Designing a minibinder against a Drosophila tissue inhibitor of metalloproteinase

The target is the NTR domain of tissue inhibitor of metalloproteinase from Drosophila melanogaster.

Target sequence: CSCMPSHPQTHFAQADYVVQLRVLRKSDTIEPGRTTYKVHIKRTYKATSEARRMLRDGRLSTPQDDAMCGINLDLGKVYIVAGRMPTLNICSYYKEYTRMTITERHGFSGGYAKATNC

Starting binder: NLYERFLDALVDKMDKLGSKAVKKISDKKVEEVFKKVEKKGFSEKEAEKAGIKIAELYANGGDEKDFEKFLKSL

Modelled complex:
Amino acid sequence: CSCMPSHPQTHFAQADYVVQLRVLRKSDTIEPGRTTYKVHIKRTYKATSEARRMLRDGRLSTPQDDAMCGINLDLGKVYIVAGRMPTLNICSYYKEYTRMTITERHGFSGGYAKATNC
Amino acid sequence: NLYERFLDALVDKMDKLGSKAVKKISDKKVEEVFKKVEKKGFSEKEAEKAGIKIAELYANGGDEKDFEKFLKSL
């Protein structure tokens, strides 16, 4: 499975949701063929009404199979995730918050949204 | 954790200030300040204030000399 690399600003622009979250737990048994992550949404930087409704329960899913572009998140860690509904996969943006550059953190926090207005 | 609180405060202040001067804040500088914050045993509120002060320093026209003074004051 492969995905064209994109700049973080492009991920922000194309995403249905952009959130800062902490990964609480995961389950392989809620949805057949998928891993479901239970998360705590710390901040919502961007979300369509649909995305907001889907994220209300603090759940994100990804294919279990690497061949289907599934990904793994580490429990207990904080990520910024920018994704298109309904899936989280290798084409989504997901990066551990403390491993991001300060430019990326500022960008997702508000810089990328402001850039599209100018 | 303490690092997350420090980073969130810094980044939030960078966005709220809206100044292009905050773009001068490098990852190295952020790491240097946090190393002092961690070594000195700062509380979460003290760590947040340190993050905010980095953003304010550069938005107010601070330079590398001003940053070094700030770093030494921690």
């Amino acid at each position: 499975c492969s995905c064209m690399p994109s700049h973080p600003q492009t991920h922000f622009a194309q995403a249905d949701y952009v959130v800062q979250l902490r990964v609480l737990r995961k389950s392989d048994t809620i949805e057949p063929g998928r891993t479901t992550y239970k998360v705590h949404i710390k901040r919502t930087y961007k979300a369509t009404s649909e995305a907001r409704r889907m994220l209300r329960d603090g759940r994100l899913s990804t294919p279990q199979d690497d061949a289907m572009c599934g990904i793994n998140l580490d429990l207990g860690k904080v990520y910024i995730v920018a994704g298109r509904m309904p899936t989280l996969n290798i084409c989504s943006y997901y990066k551990e918050y403390t491993r991001m550059t300060i430019t990326e953190r500022h960008g997702f926090s508000g810089g990328y949204a402001k850039a599209t207005n100018c | 954790n303490l690092y997350e609180r420090f980073l969130d405060a810094l980044v939030d202040k960078m966005d709220k200030l809206g100044s292009k001067a905050v773009k001068k804040i490098s990852d190295k500088k952020v790491e240097e300040v946090f190393k002092k914050v961690e070594k000195k045993g700062f509380s979460e509120k003290e760590a947040e204030k340190a993050g905010i002060k980095i953003a304010e320093l550069y938005a107010n026209g601070g330079d590398e000399k001003d940053f070094e003074k700030f770093l030494k004051s921690l």

Nothing here is measured experimentally; all structures and binding effects are computational predictions.

Mutant 1. Is the binder replacement L7V an upgrade over the parent sequence, meaning the best design so far?

Result: No, it is a predicted downgrade. Leu7, in binder helix 1, rests against target Tyr97, Thr98 and Arg105, while the mutant has no reliable bound structure. Valine probably reaches this patch less well, and it also suits a helix less. The starting binder remains the parent sequence until a mutant improves on it.

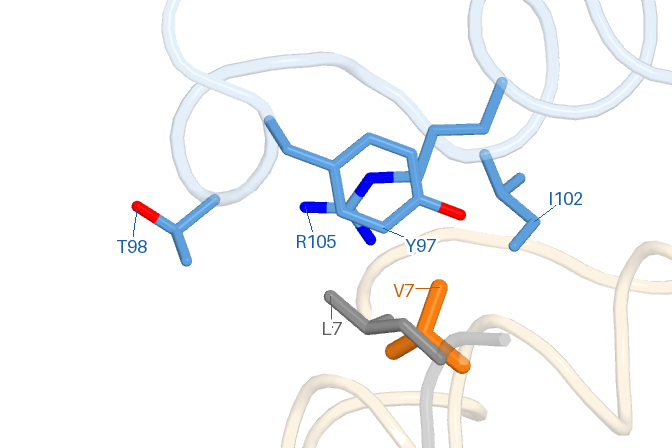
L7V beside target Tyr97, Thr98, Ile102 and Arg105, with the old side chain gray, the new one orange and target residues blue. Here and below, any dashes link polar atoms that lie close in one sampled model; the text counts only contacts that most of the models share.

Mutant 2. Do I25M and I54L render the binder less effective?

Result: Yes, predicted binding is far weaker. Binder Ile25, in a loop, only grazes target Ile102, and Ile54 in helix 4 has no lasting target contact. The mutant cannot be placed with confidence, and the contacts do not explain so large a loss. These isoleucines may support the binder's own fold.

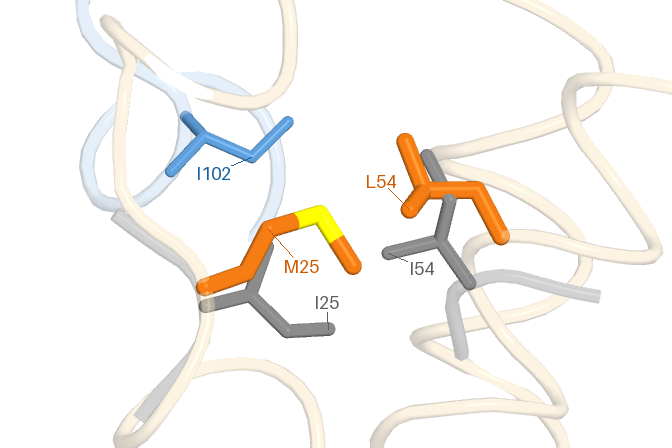
I25M and I54L, shown with target Ile102.

Mutant 3. Which binds more strongly, the parent sequence or a mutant with D8M, V11M and S26Y?

Result: The parent sequence is predicted to be stronger. Its Asp8 hydrogen-bonds to target Gln20 and Tyr97 and forms a salt bridge with Lys42, interactions that methionine cannot reproduce. Binder Val11 meets target Arg105, and loop residue Ser26 skims target Ile102. The mutant's position is uncertain, and any of the replacements could be responsible.

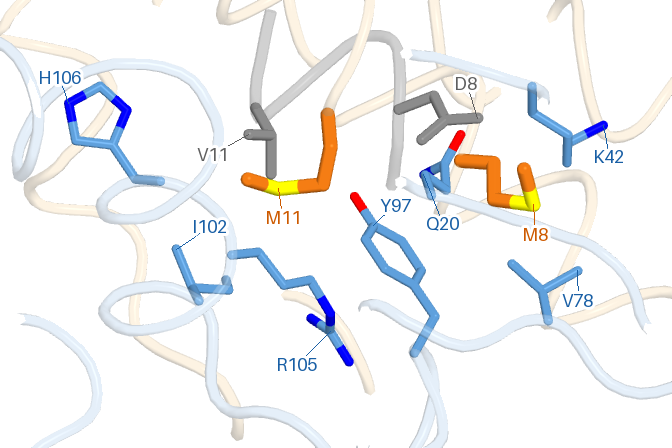
D8M and V11M near target Gln20, Lys42, Tyr97 and Arg105.

Mutant 4. Do L7G and V11Y leave binding intact?

Result: No, they severely impair predicted binding. Binder Leu7 and Val11 lie a helical turn apart, both against target Arg105. Glycine removes a packing side chain and may loosen the helix, while tyrosine adds bulk beside it. No dependable complex emerges.

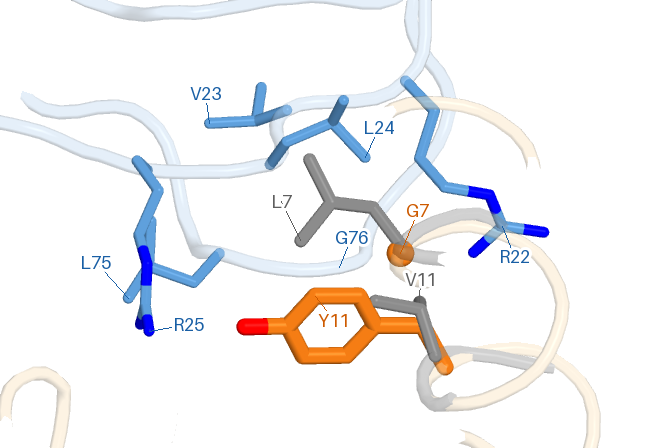
V11Y and L7G with target Arg22, Leu24 and Leu75, the old binder overlaid on the new pose.

Mutant 5. Is a mutant with V11Q, M14D and D15L worth synthesizing for tighter binding?

Result: No, it is expected to bind far worse. Along helix 1, Val11 touches target Arg105, Met14 covers target Ile102 and His106, and Asp15 pairs with target Lys114. Putting a charge beside the nonpolar Ile102 is a plausible cost, although the mutant's contacts are unresolved.

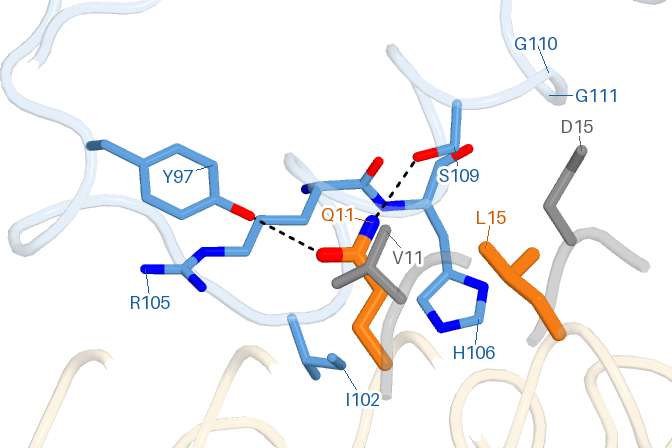
V11Q and D15L near target Arg105, His106, Ser109 and Gly110.

Mutant 6. Do E4F and D15L make a better or a worse binder?

Result: A worse binder, by prediction. Binder Glu4 forms a salt bridge with target Arg22 and leans on Val78, while binder Asp15 bridges to target Lys114. Nonpolar replacements cannot keep these charge pairs, which may be why the mutant finds no clear position.

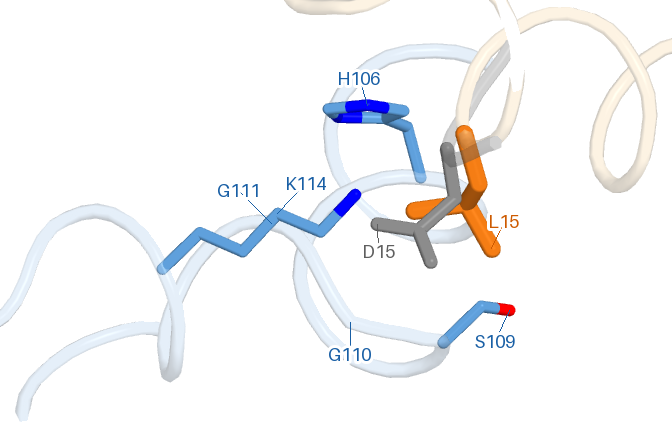
D15L beside target His106, Gly110 and Lys114.

Mutant 7. Are L7Y, D15S and D27H together an upgrade?

Result: No, they are a computed downgrade, with no trustworthy bound structure. Tyrosine may crowd the space that binder Leu7 fills, and serine gives up the charge that pairs with target Lys114. Histidine displaces Asp27 of helix 3, which touches target Thr101 and hydrogen-bonds to the backbone of Ile102. These effects cannot be separated.

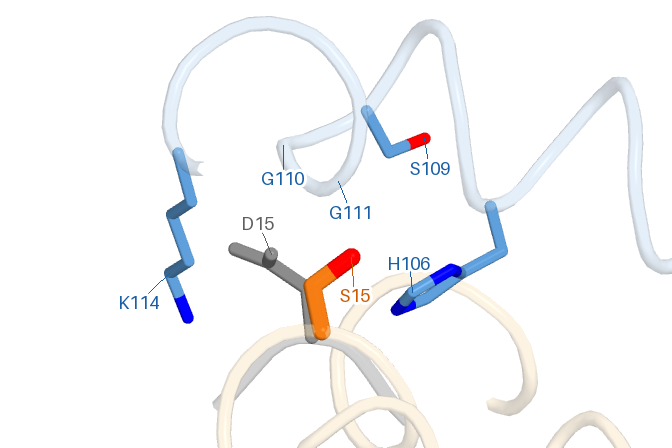
D15S beside target Ser109, Gly110 and Lys114.

Mutant 8. Does I25Y render the binder less effective?

Result: Yes, it is predicted to be less effective. Tyrosine makes fuller contact with target Ile102 than isoleucine does, and binder Val22 now meets target Thr103 and His106. However, the backbone of binder Asp15 loses its hydrogen bond to target Lys114. The larger ring may shift the binder at a cost that outweighs the added packing.

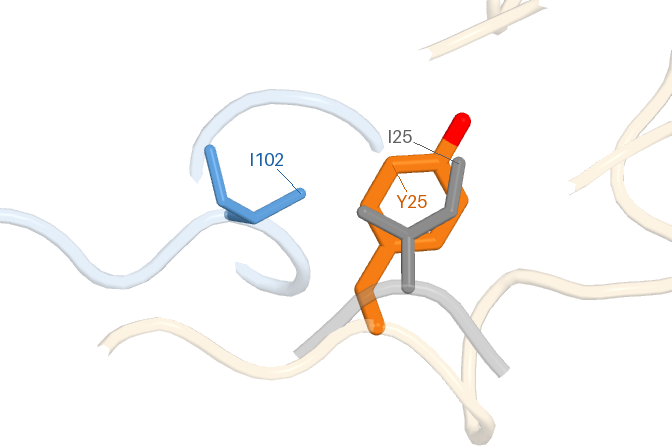
I25Y beside target Ile102.

Mutant 9. How does a mutant with E4K, M14Y and D27Q rank against the parent sequence?

Result: The parent sequence is predicted to bind far more strongly. Lysine puts a positive charge where binder Glu4 pairs with target Arg22. Tyrosine replaces flexible methionine against target Ile102 and His106, and glutamine lengthens and neutralizes the side chain bonded to the Ile102 backbone. Each could hurt, but the mutant's placement is too uncertain to tell.

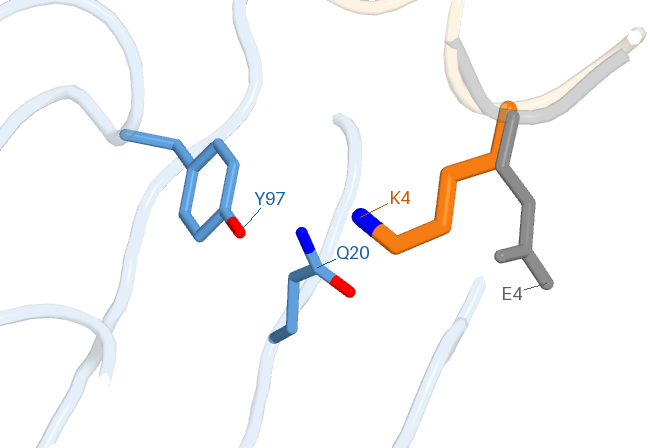
E4K with target Gln20 and Tyr97, the old binder overlaid on the new pose.

Mutant 10. Do Y3Q and D8I leave binding intact?

Result: Yes, and they improve predicted binding. Binder Gln3 touches target Thr98, as tyrosine does. Binder Ile8 gives up the hydrogen bonds to target Gln20 and Tyr97 and the salt bridge to Lys42, and simply nestles against Gln20 and Tyr97. Nonpolar packing may suit this spot because burying aspartate means stripping water from a charge, though neither replacement is tested alone. Both enter the parent sequence.

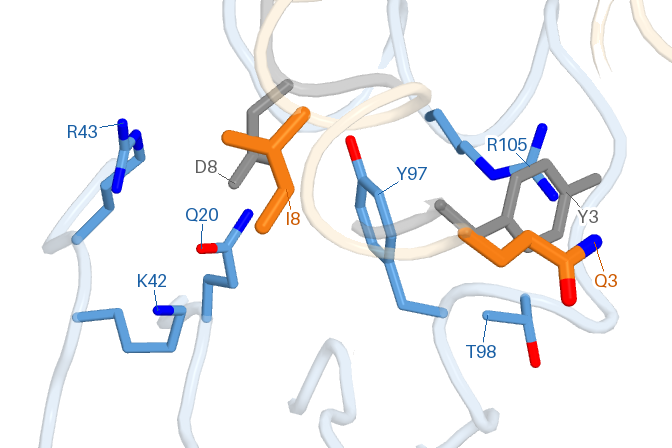
D8I and Y3Q near target Gln20, Lys42, Tyr97 and Thr98.

Mutant 11. Is D27Y worth synthesizing for tighter binding?

Result: No, it is expected to bind far worse. Binder Asp27 lies against target Thr101 and Ile102 and hydrogen-bonds to the Ile102 backbone, near the start of a target helix. A small carboxylate suits the exposed backbone NH groups of such a site. Tyrosine probably cannot copy that fit, and the mutant has no convincing docked position.

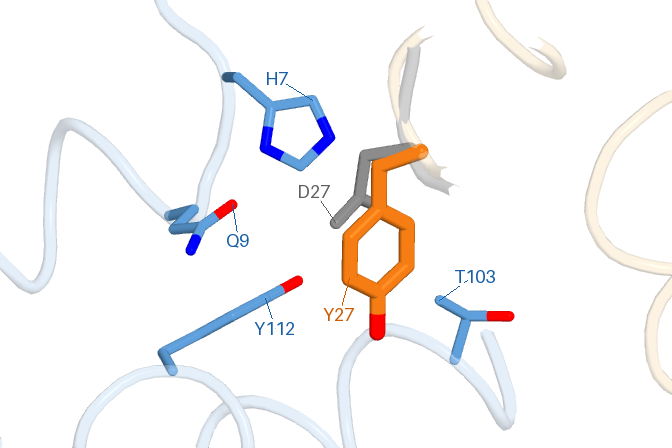
D27Y with target His7, Gln9, Thr103 and Tyr112, the old binder overlaid on the new pose.

Mutant 12. Do Q3L, V11E and D15Y make a better or a worse binder?

Result: Neither; predicted binding stays comparable. Binder Leu3 still touches target Thr98, and Glu11 adds hydrogen bonds to target His106 and Ser109. Binder Tyr15 lies on target Ser109 and Gly110 but lacks the bonds to Lys114. Elsewhere, binder Glu4 and Ile25 gain packing while Ile8, Leu10 and Met14 lose some. Gains and losses seem to cancel, and the parent sequence stays.

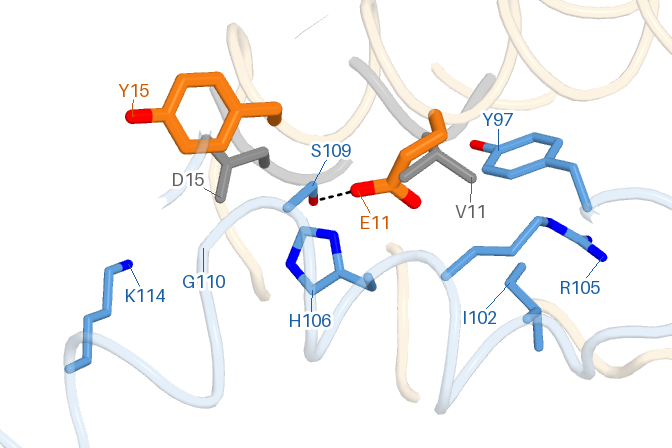
V11E and D15Y near target His106, Ser109, Gly110 and Lys114.

Mutant 13. Are D15L and G51A an upgrade over the parent sequence?

Result: No, the prediction is a probable downgrade. Binder Leu15 loses the aspartate's bonds to target Lys114 and finds no stable partner. Binder Ile8 slips off target Gln20, and binder Asp27 and Val30 lose their packing against target Ile102. Position 51, in helix 4, has no consistent target contact either way, so any effect of alanine is presumably indirect.

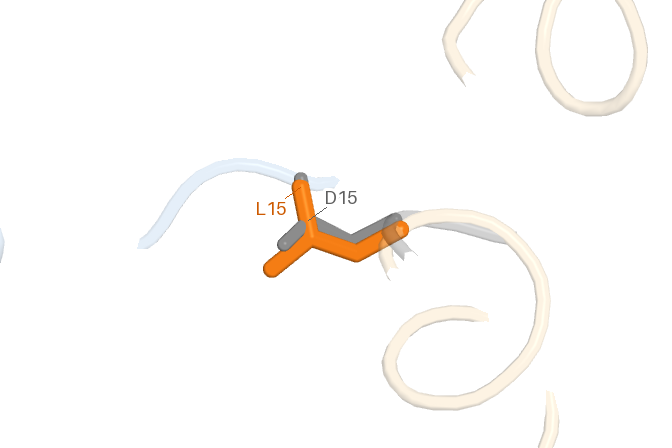
D15L with the old binder overlaid on the new pose and no target residue near enough to draw.

Mutant 14. Does D15N render the binder less effective?

Result: No, it is predicted to be more effective. Binder Asn15 trades the salt bridge and backbone hydrogen bond with target Lys114 for hydrogen bonds to His106 and Ser109, and it also sits against Ser109. An amide can both donate and accept hydrogen bonds, which may suit this end of the target helix. Asn15 joins the parent sequence.

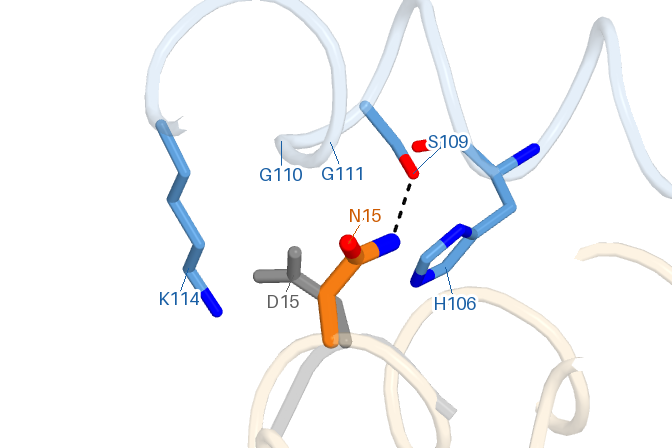
D15N beside target His106, Ser109 and Lys114.

Mutant 15. Which binds more strongly, the parent sequence or a mutant with K13E, N15L and K29H?

Result: The mutant appears slightly stronger in the prediction. Binder Leu15 lacks the amide's hydrogen bonds but spreads over target His106, Ser109 and Gly110, and its backbone bonds to Lys114. Binder Ile8 loses packing with target Gln20, as does binder Asp27 with target Ile102. Positions 13 in helix 1 and 29 in helix 3 make no persistent target contact before or after. Leu15 also appears in mutants 5, 6 and 13, none an improvement, so the accompanying residues probably matter. All three replacements are carried forward.

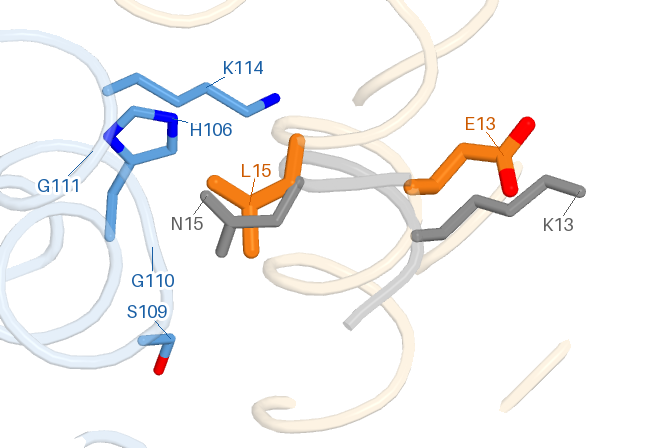
N15L and K13E, shown with target His106, Ser109, Gly110 and Lys114.

Mutant 16. Does L7E leave binding intact?

Result: No, it greatly impairs computed binding and leaves the binder's position unsettled. Glutamate might seem a partner for target Arg105, but binder Leu7 also covers target Tyr97 and Thr98. Together with L7V, this suggests a site that needs a nonpolar side chain with leucine's reach.

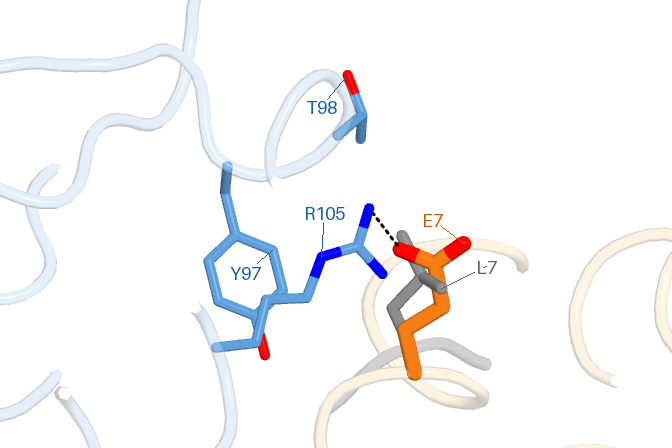
L7E beside target Tyr97, Thr98 and Arg105.

Mutant 17. Is a mutant with V22F and E31N worth synthesizing for tighter binding?

Result: No, it is expected to bind worse. In helix 2, Phe22 keeps valine's contact with target His106 and adds Thr103, while position 31 in helix 3 has no regular target partner. Binder Glu4, Ile8 and Asp27 gain contacts too, but Leu15 loses its packing with target Gly110 and its backbone bond to Lys114. As with I25Y, added bulk may unseat that end of helix 1.

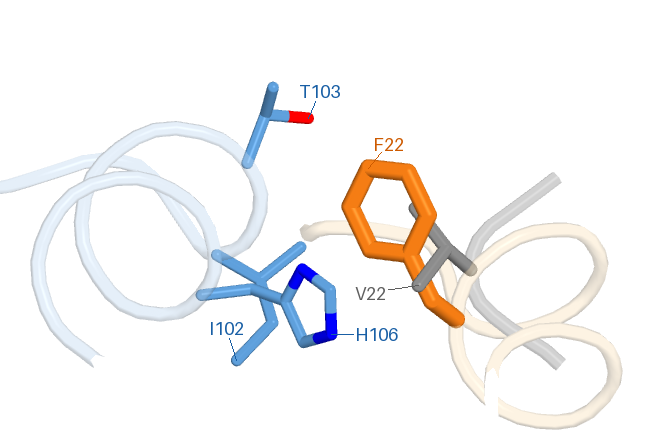
V22F near target Ile102, Thr103 and His106.

The best design overall is mutant 15: NLQERFLIALVDEMLKLGSKAVKKISDKHVEEVFKKVEKKGFSEKEAEKAGIKIAELYANGGDEKDFEKFLKSL

It differs from the start by Y3Q, D8I, K13E, D15L and K29H. Its predicted binding is far better, and its modelled interface is moderately confident.

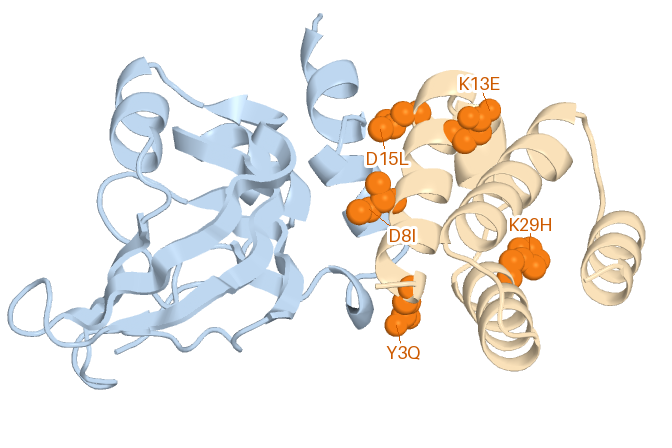
The final complex, with the target pale blue, the binder pale orange and side chains that differ from the start as orange spheres.

For this target, the predictions favor a largely nonpolar face on binder helix 1: Leu7 against target Tyr97, Thr98 and Arg105, Ile8 against Tyr97, Val11 against Arg105, and Leu10 and Met14 against Ile102. The support for Ile8 is shared with Gln3. Acidic binder residues flank this face, with Glu4 pairing with target Arg22 and Asp12 with target Arg43. At position 15, the predictions favor a neutral side chain reaching target His106 and Ser109, either asparagine or, in a suitable background, leucine. In helix 3, they favor keeping the small Asp27 on the backbone of target Ile102, with Val30 packed alongside.

They disfavor shortening or charging Leu7, placing aromatic rings at binder positions 25 and 27 and possibly 22, and replacing Ile25 and Ile54 together. Extra contacts alone do not ensure stronger predicted binding.